# Editing a minibinder against a YkvP/CgeB glycosyl transferase-like protein

The target is the spore protein YkvP/CgeB glycosyl transferase-like domain-containing protein from Alphaproteobacteria.

Target sequence: MKFVLFYHAITSCWNNGNAHFLRGVARELAALGHSVVVYEPGDGWSRRNAILDGGTDTLAAARRVVSGVEVRQYDEPLDSMLDHALAGADVVIVHEWNAPSLVTAIARRRAAGGAFTLLFHDTHHRAVTAPDQLSPHLDGFDAVLAFGEILRDIYLKQGWARRAFTWHEAADTALFAPAEQASPTDDVVWIGNWGDDERSAEIAEYLIAPAATLRLSGSVFGVRYPEHAIAALRRCGLLYRGWLPNHAVADAFAAARMTVHIPRGPYANALPGIPTIRMFEALACGIPLISAPWRDDEQMFPDGAYLRVSDRHAMREAMSAVLADRDLAASLRQTGLAAIHARHTCRHRVNELMSMIRAIRGDRSQSAEPALSGAVAP

Starting binder: SKLLKELLEKFFRNYTFKNDKSLRKQIRRFFEEQGIIKEGDDSDKVKKMIEDFAEEAKKYQEENPQDDYD

Here is the predicted structure of the unmutated complex.
Amino acid sequence: MKFVLFYHAITSCWNNGNAHFLRGVARELAALGHSVVVYEPGDGWSRRNAILDGGTDTLAAARRVVSGVEVRQYDEPLDSMLDHALAGADVVIVHEWNAPSLVTAIARRRAAGGAFTLLFHDTHHRAVTAPDQLSPHLDGFDAVLAFGEILRDIYLKQGWARRAFTWHEAADTALFAPAEQASPTDDVVWIGNWGDDERSAEIAEYLIAPAATLRLSGSVFGVRYPEHAIAALRRCGLLYRGWLPNHAVADAFAAARMTVHIPRGPYANALPGIPTIRMFEALACGIPLISAPWRDDEQMFPDGAYLRVSDRHAMREAMSAVLADRDLAASLRQTGLAAIHARHTCRHRVNELMSMIRAIRGDRSQSAEPALSGAVAP
Amino acid sequence: SKLLKELLEKFFRNYTFKNDKSLRKQIRRFFEEQGIIKEGDDSDKVKKMIEDFAEEAKKYQEENPQDDYD
């Protein structure tokens, strides 16, 4: 099939992990023999800031990861650009992070008789925290792909979508894998943005405080760290290293004995059951993971894949245990790796997506066979 | 306006916001970090500076979505 994807970024990932998942899914679609074209803004904030921090070499690195995928930049979503982009498309996926005018323009073309299957992909908390900023009327969309069951249910309950499916993120296991010979030099690594009011108090509670008490060595990577945040890291002895491009993440995990998971408040509170992409990526690299409070309402991970703690004191005890107990660290590594490879790879998500597309297309062409007992095959 | 655009871009490299209260607190912190305001400045003048920058920040974000996810 021909897939045409509209996302904020694929050649950059300065301030979001959505591009990590997109690259893995796009590569797996191309490996199955599909034609894949991804459109991204040429002047998007992710691309501009990635160039500023790491130069155009980081874009070239991202392109190499998806070399079987066609990537196109656009400046404005003109009618001629959309006519060209949508020509001969079988499936079109529009990510929530796009400008609302683009989302609306594509939806209108589908409603005006476009033959493609049109899917809306939502990986944000905006549906709960700022619904007025979202395009609530997706009448031209055939379905919504929500990154968790609670978000799927919100779309159906609010009447924003006729159909919605749960489609979780995953690890790109081609990039996120254990080092063959790990020799960690740091106690801890944190790879995540500061998060401002969404997460900064939790970073203080679950990273800064225990790191200071234990005198941990470690590195912090991410963007949107104001000067006062950098000063707080320095005071606790952690080294702020700035932006980390995606191709370097696995090496950063291999250089540390453990990492932490600290979700953003709006995601953790409003959308329980949705892990961050960092959780998938860390477990795929086999690094022991200790999480701040987070509800796994969908049972995404088995017991023993990671440790969960409720305050700074529990985090300190868990960090001490991982550093002191080789058998605990090895058990966390193996259980986490097994969980990813069993259920949470980009190939698993492509297989789910293909099943959802078949279900949607089956309904459009003809309903399932009349069921005398009312049974309908999946 | 070149200086204003430069300050807005610097602000958004370090901060995001989701409501007016959060935005104003972050602008005050940003202005202190940049040396634009200090202790002892006229509180009414500082408040107006923050309000004026907040209006420009909202306009900037509307044209340049600055959402964050990790």
């Amino acid at each position: 099939m021909k897939f045409v994807l509209f996302y904020h970024a694929i050649t950059s990932c300065w301030n979001n992990g959505n591009a990590h998942f997109l690259r893995g899914v796009a590569r797996e679609l191309a490996a199955l023999g599909h034609s894949v074209v991804v459109y991204e803004p040429g002047d998007g904030w992710s691309r501009r800031n990635a160039i500023l921090d790491g130069g155009t070499d980081t874009l070239a690195a991202a392109r190499r990861v998806v070399s079987g995928v066609e990537v196109r930049q656009y400046d404005e979503p003109l009618d001629s650009m959309l006519d060209h982009a949508l020509a001969g498309a079988d499936v079109v996926i529009v990510h929530e992070w796009n400008a609302p005018s683009l989302v609306t323009a594509i939806a209108r073309r589908r409603a005006a008789g476009g033959a493609f299957t049109l899917l809306f992909h939502d990986t944000h908390h905006r549906a709960v925290t700022a619904p007025d900023q979202l395009s609530p009327h997706l009448d031209g969309f055939d379905a919504v792909l929500a990154f968790g069951e609670i978000l799927r249910d919100i779309y159906l309950k609010q009447g924003w979508a006729r159909r919605a499916f749960t489609w979780h993120e995953a690890a790109d296991t081609a990039l996120f894998a254990p080092a063959e010979q790990a020799s960690p030099t740091d106690d801890v690594v944190w790879i995540g943005n500061w998060g401002d009011d969404e997460r900064s108090a939790e970073i203080a509670e679950y990273l800064i405080a225990p790191a200071a008490t234990l005198r941990l060595s470690g590195s912090v990577f991410g963007v949107r760290y104001p000067e006062h945040a950098i000063a707080a890291l320095r005071r606790c002895g952690l080294l702020y290293r700035g932006w980390l491009p995606n191709h370097a993440v696995a090496d950063a995990f291999a250089a540390a004995r453990m990492t932490v998971h600290i979700p953003r408040g709006p995601y953790a509170n409003a959308l329980p059951g949705i892990p961050t992409i960092r959780m998938f990526e860390a477990l795929a690299c086999g690094i022991p993971l200790i999480s701040a409070p987070w509800r796994d309402d969908e049972q995404m991970f088995p017991d023993g894949a990671y440790l969960r703690v409720s305050d700074r004191h529990a985090m300190r005890e868990a960090m001490s245990a991982v550093l002191a107990d080789r058998d605990l660290a090895a058990s966390l590594r193996q259980t986490g790796l097994a969980a990813i490879h069993a259920r949470h790879t980009c190939r698993h998500r492509v297989n789910e997506l293909m099943s959802m597309i078949r279900a949607i297309r089956g309904d459009r062409s003809q309903s399932a066979e009349p069921a005398l007992s009312g049974a309908v095959a999946p | 306006s070149k200086l204003l655009k430069e300050l807005l871009e610097k602000f958004f490299r370090n901060y995001t916001f989701k409501n007016d209260k959060s935005l104003r607190k972050q602008i005050r912190r940003f202005f202190e970090e940049q040396g634009i305001i200090k202790e002892g400045d006229d509180s009414d003048k500082v408040k107006k500076m923050i309000e004026d920058f907040a209006e420009e920040a909202k306009k900037y974000q509307e044209e340049n979505p600055q959402d964050d996810y990790d």

Every structure and binding outcome described here is computed, not measured.

## The binder's second helix

The first trial is p.Gln26Lys, and the binder ends up predicted to bind about as well as before. Gln26, on its second helix, only grazes the target's Asp196 and Asp197. Lysine packs against Asp196 and forms salt bridges with both. The charges match, but pairing them means giving up some contact with water, which may cancel the benefit. The starting design remains the reference.

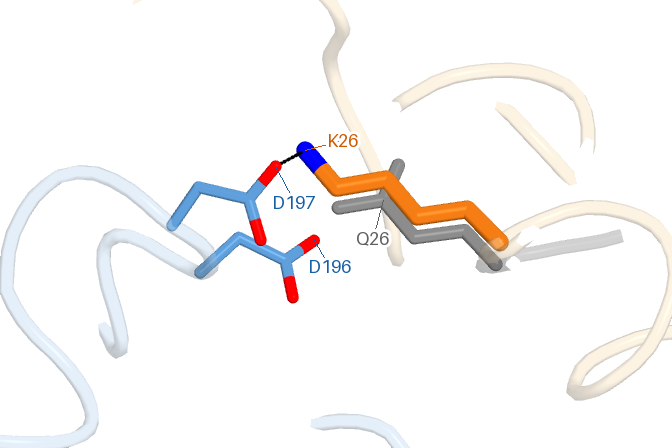
The p.Gln26Lys edit beside target Asp196 and Asp197, with the old side chain in gray, the new one in orange and target residues in blue. In every panel, a dashed line is a polar contact in that particular model; the description keeps to bonds found in a majority of the models.

## The first helix, the adjoining loop and the tail

Next, p.Phe12Thr and p.Tyr15Met together bring a predicted loss in affinity. In the reference, the backbone of Phe12, on the binder's first helix, hydrogen-bonds to target Arg224, while Tyr15 in the following loop rests on target Pro226. The variant has no reliable pose, so its contacts cannot be read. Losing two aromatic rings may weaken this corner, but neither edit can be blamed individually. Both are dropped.

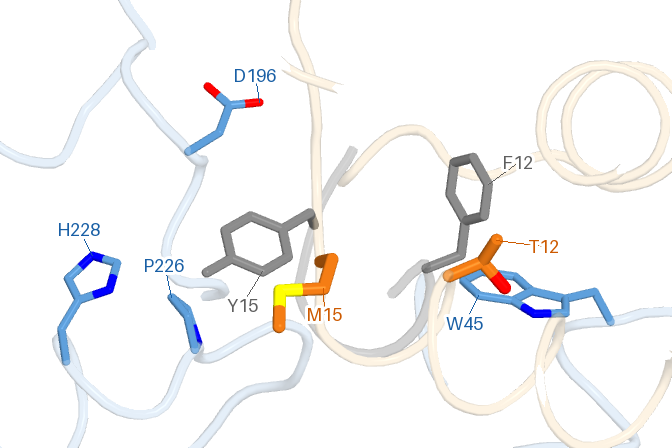
The p.Phe12Thr and p.Tyr15Met edits, with target Trp45, Asp196, Pro226 and His228.

In the binder's C-terminal tail, p.Asn64Leu has a favorable predicted effect on binding. Asparagine makes only glancing contact with target Arg48, whereas leucine packs against target Trp45. A tryptophan's broad ring suits a nonpolar partner, and shielding both from water plausibly explains the gain. The Leu64 design becomes the reference.

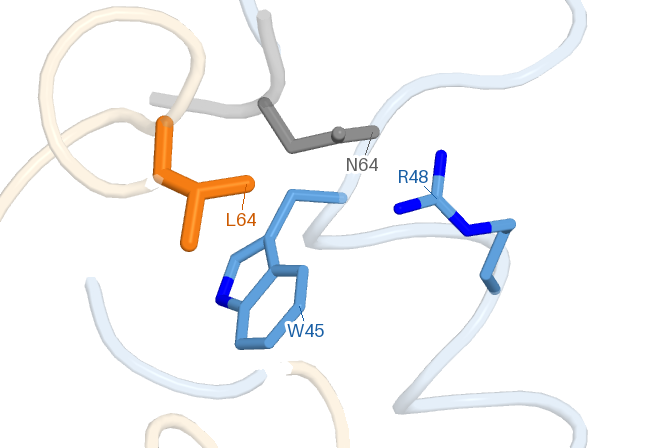
The p.Asn64Leu edit, with target Trp45 and Arg48.

The computed effect of p.Tyr15Val, this time a single edit, is unfavorable. Tyrosine's contact with target Pro226 disappears, and valine merely brushes target Asp196 and Arg224. The binder's Gln26 also stops packing on Asp196. Aromatic rings stack well against proline, and valine is probably too short to substitute. Tyr15 stays.

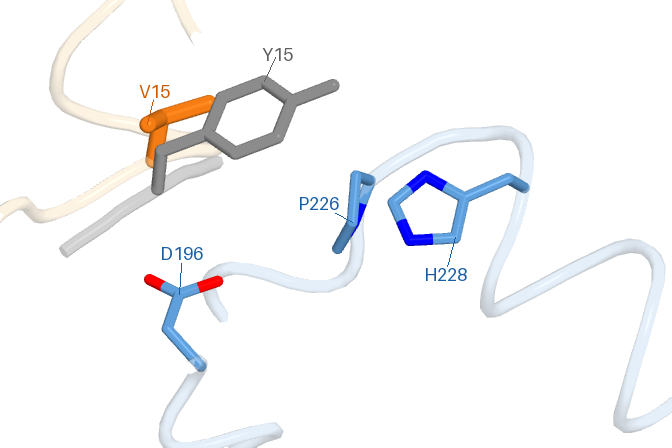
The p.Tyr15Val edit, with target Asp196, Pro226 and His228.

For the modelled complex, p.Arg13Val is a strongly affinity-reducing change. From the binder's first helix, Arg13 packs against target Trp14, Asn49 and Leu52, hydrogen-bonds to Asn49 and forms a salt bridge with Asp53. Its backbone also bonds to that of target Arg224. With valine, no dependable pose emerges. Arginine offers a long stem for packing and a charged tip for polar partners, and losing both likely removes an anchor. The reference is unchanged.

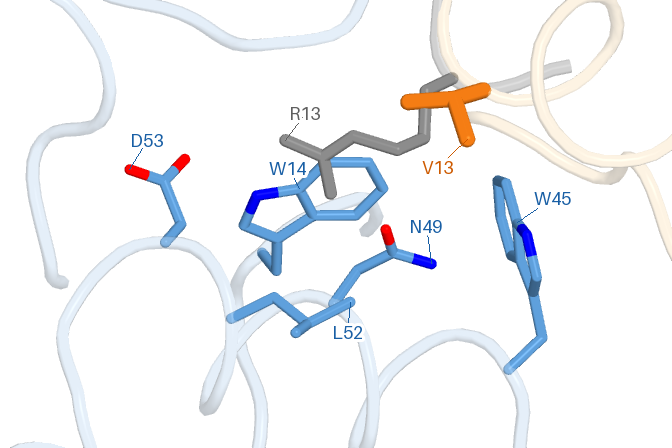
The p.Arg13Val edit, with target Trp14, Trp45, Asn49, Leu52 and Asp53.

With p.Tyr15Asn and p.Tyr69Phe, the binder ends up with weaker predicted binding. Asn15 gives up the contact with target Pro226 and hardly reaches target Arg224, and binder Gln26 again loses its packing on target Asp196. In the tail, Tyr69 packs on target Phe147 and Tyr267; phenylalanine keeps Phe147 and trades Tyr267 for Glu169, Thr276 and Ile277. The earlier valine result makes position 15 a reasonable suspect, though the missing hydroxyl at 69 could also matter. Neither edit is kept.

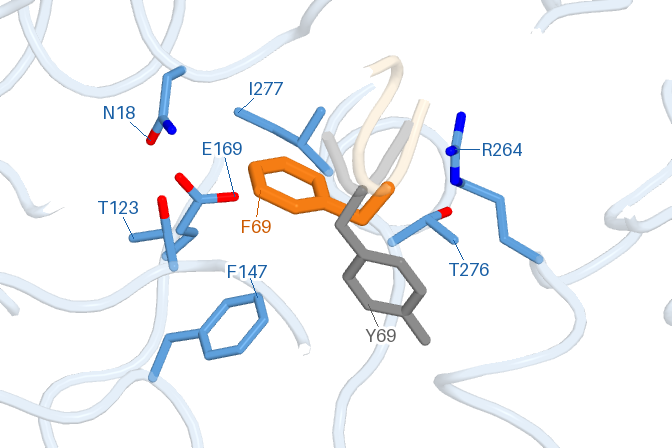
The p.Tyr69Phe edit, with target Asn18, Thr123, Phe147, Glu169, Arg264, Thr276 and Ile277.

The p.Thr16Val variant shows essentially no change in predicted affinity. Threonine, in the loop after the binder's first helix, packs on target Arg224. The similarly shaped valine keeps that contact and adds target Gly195, while binder Lys18 gains a backbone hydrogen bond to target Asp197. Shape may count for more than the hydroxyl in this setting. The reference keeps Thr16.

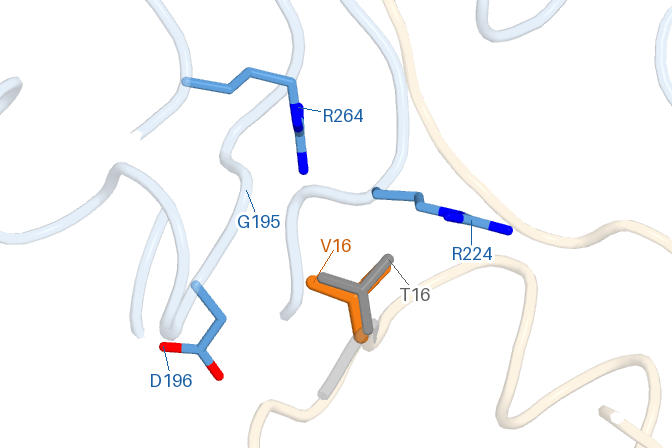
The p.Thr16Val edit, with target Gly195, Asp196, Arg224 and Arg264.

Taken together, p.Asn14Thr and p.Glu55Lys have a favorable effect on predicted binding. Position 14, on the binder's first helix, packs on target Pro226 before and after. Position 55, on the third helix, has no lasting target contact in either form. Elsewhere, binder Gln26 switches from packing on target Asp196 to hydrogen-bonding with it, and binder Tyr69 gains packing on target Ile277. The contacts at the edited sites do not explain the improvement, and neither edit can claim it alone. Both enter the reference.

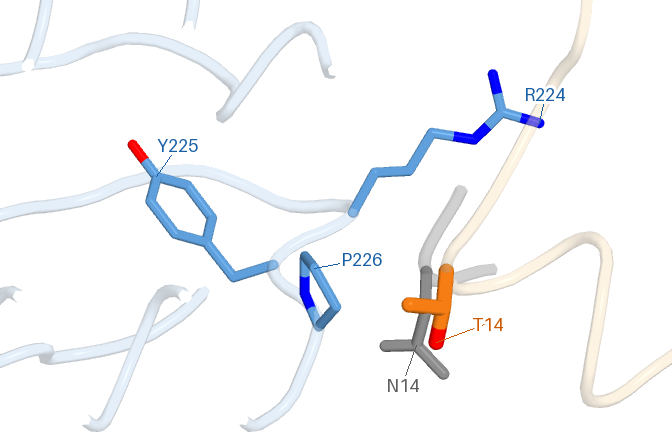
The p.Asn14Thr edit, with target Arg224, Tyr225 and Pro226.

The joint effect of p.Phe12His and p.Lys18Ser is computed to favor binding. His12 preserves the backbone hydrogen bond to target Arg224 and adds packing on target Trp45. In the binder's loop, Lys18 had packed against target Glu198 and formed a salt bridge with it; serine instead hydrogen-bonds to target Asp197. Ring-to-ring contact could help, as could a short polar link that restrains fewer rotating bonds than lysine's. Their contributions cannot be separated, and both are carried forward.

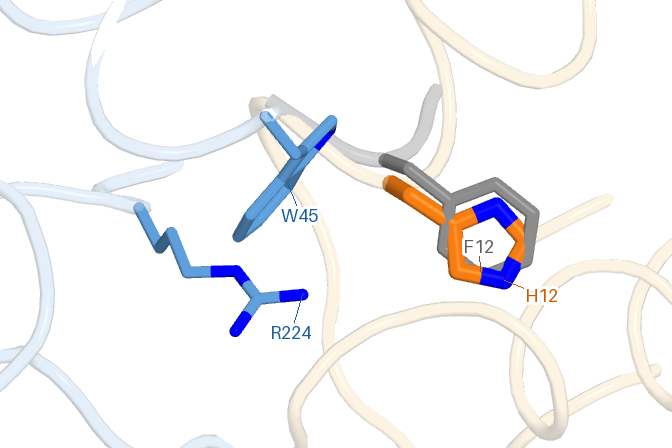
The p.Phe12His edit, with target Trp45 and Arg224.

## Contacts around target Asp196 and His228

In the predicted complex, combining p.Thr16Ser with p.Arg29Tyr reduces affinity. Ser16 retains what threonine does in the current reference: backbone and side-chain hydrogen bonds to target Asp196, and packing on target Arg224. On the binder's second helix, Tyr29 still packs on target His228 but lacks arginine's hydrogen bond to it.

The tail shifts too. Binder Tyr69 and Asp70 gain packing on target His20 and Thr276, respectively, but binder Asp67 loses its contacts with target His8 and its hydrogen bond to target Asn18. The lost polar links may outweigh the new packing. The pair is set aside.

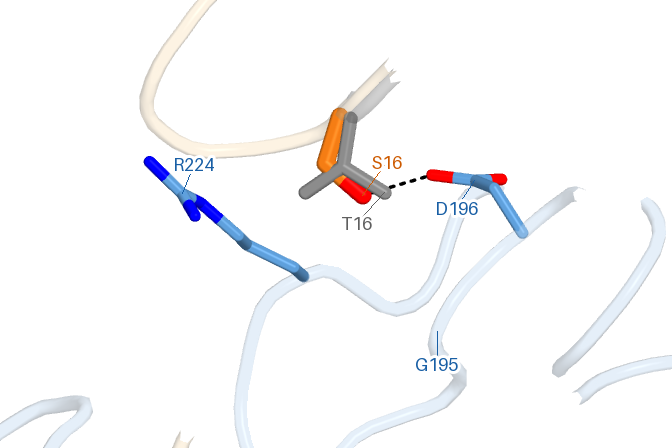
The p.Thr16Ser edit, with target Gly195, Asp196 and Arg224.

As for p.Glu9Val with p.Thr16Ser, the binder is expected to bind worse. Glu9, on the first helix, exchanges a salt bridge with target Arg48 for valine's packing on target Trp45. Ser16 keeps the bonds to target Asp196 but no longer packs on Arg224.

Binder Ser22 gains packing on target Asp197, and binder Pro65 and Asp67 gain hydrogen bonds to target Asn15. However, Asp67 lets go of target His8, and binder Gln66 loses its backbone bond to target His124. Either edit could be responsible, so the reference keeps Glu9 and Thr16.

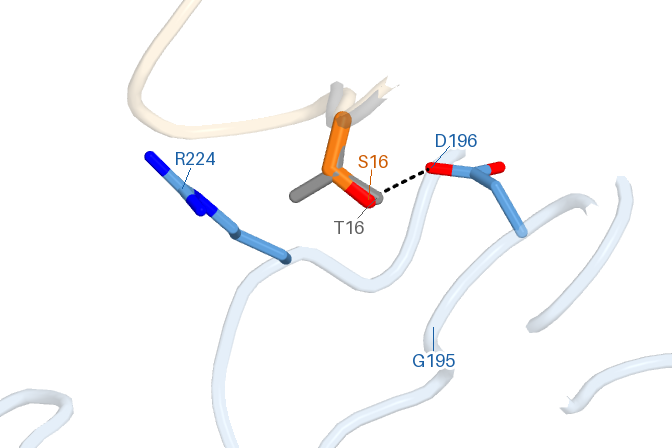
The p.Thr16Ser edit, with target Gly195, Asp196 and Arg224.

Variant p.Phe17Tyr brings a loss in computed affinity. Both rings at this binder loop position only skim target Asp197, so local contacts offer no explanation. In the tail, Gln66 loses its packing on target Trp97 and its backbone bond to target His124, and Asp67 loses its hydrogen bond to target His8. The added hydroxyl may alter how the binder sits. Phe17 stays.

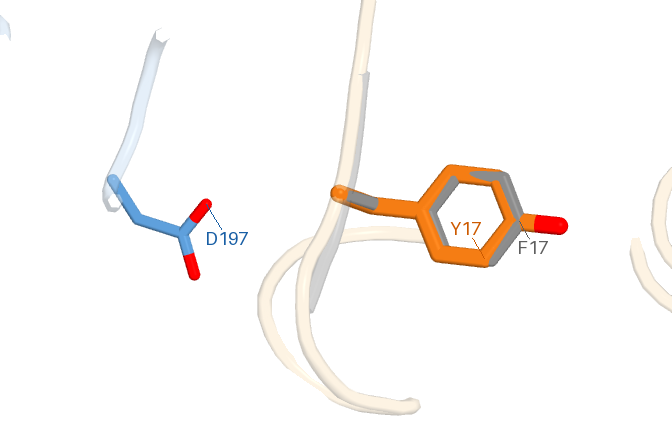
The p.Phe17Tyr edit, with target Asp197.

Tried alone, p.Arg29Tyr has an unfavorable predicted effect. As before, tyrosine packs on target His228 without arginine's hydrogen bond, and binder Asp67 loses its links to target His8 and Asn18. This edit is therefore enough to cause a loss without Ser16. A rigid ring may be unable to place its polar group where flexible arginine can. Arg29 is retained.

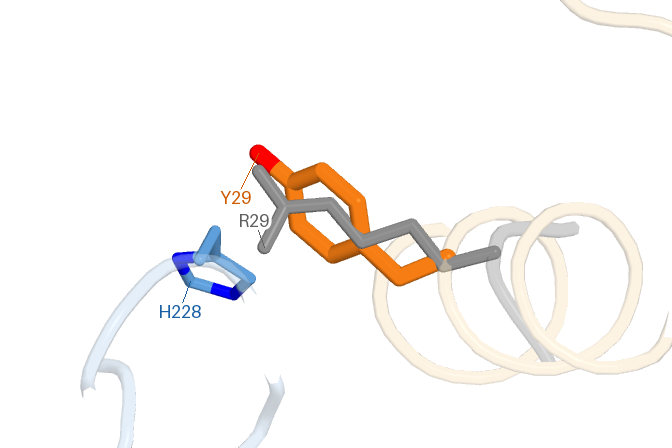
The p.Arg29Tyr edit, with target His228.

## The tail beside target His8 and Trp97

The predicted effect of p.Pro65Asp is strongly unfavorable. The binder's proline packs on target His8 and Trp97. Aspartate keeps Trp97, loses His8 and forms a salt bridge with target Arg126, while binder Asp68 gains another with target Arg224. Meanwhile, binder Gln66 loses its backbone bond to target His124, and binder Asp67 its contacts with His8. Proline's rigid ring probably positions the tail in a way that extra charge pairs cannot replace. The edit is discarded.

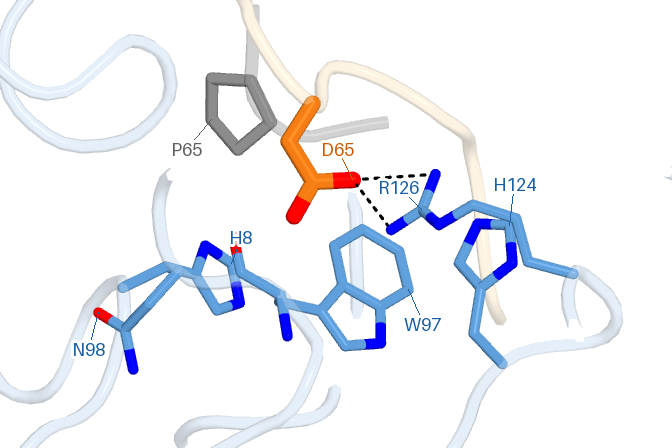
The p.Pro65Asp edit, with target His8, Trp97, Asn98, His124 and Arg126.

## The resulting complex

The best design carries p.Phe12His, p.Asn14Thr, p.Lys18Ser, p.Glu55Lys and p.Asn64Leu. It is predicted to bind far better than the starting binder, with a confidently modelled interface.

Final binder: SKLLKELLEKFHRTYTFSNDKSLRKQIRRFFEEQGIIKEGDDSDKVKKMIEDFAKEAKKYQEELPQDDYD

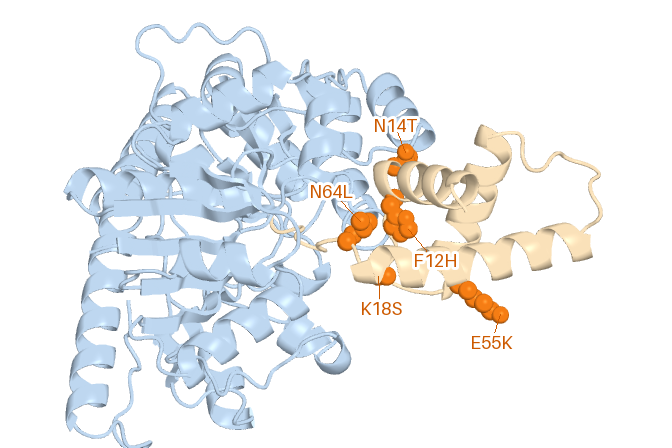
The whole final complex, with the target in pale blue, the binder in pale orange and side chains that differ from the start as orange spheres.

## What this target wants

The predictions favor long, positive Arg13 against target Trp14, Asn49, Leu52 and Asp53, aromatic Tyr15 on target Pro226, and hydrogen-bonding Arg29 at target His228. Target Trp45 suits nonpolar Leu64 and also accommodates the ring of His12. Small polar residues at binder positions 16 and 18 meet target Asp196 and Asp197, although valine was tolerated at 16.

In the tail, the predictions favor rigid Pro65 against target His8 and Trp97. The binder's Asp67 bonds to target Tyr7, His8 and Asn18, its aromatic Tyr69 nestles among target Phe147, Tyr267 and Ile277, and its Asp70 pairs with target Arg199 and Arg264. None of these last three was edited alone, so their roles are inferred from contacts.

The models argue against shrinking binder positions 13 or 15, placing tyrosine at 17 or 29, and loosening Asp67's hold on target His8. They also caution against chasing salt bridges: new ones bring no predicted gain at position 26 and accompany a large predicted loss at 65.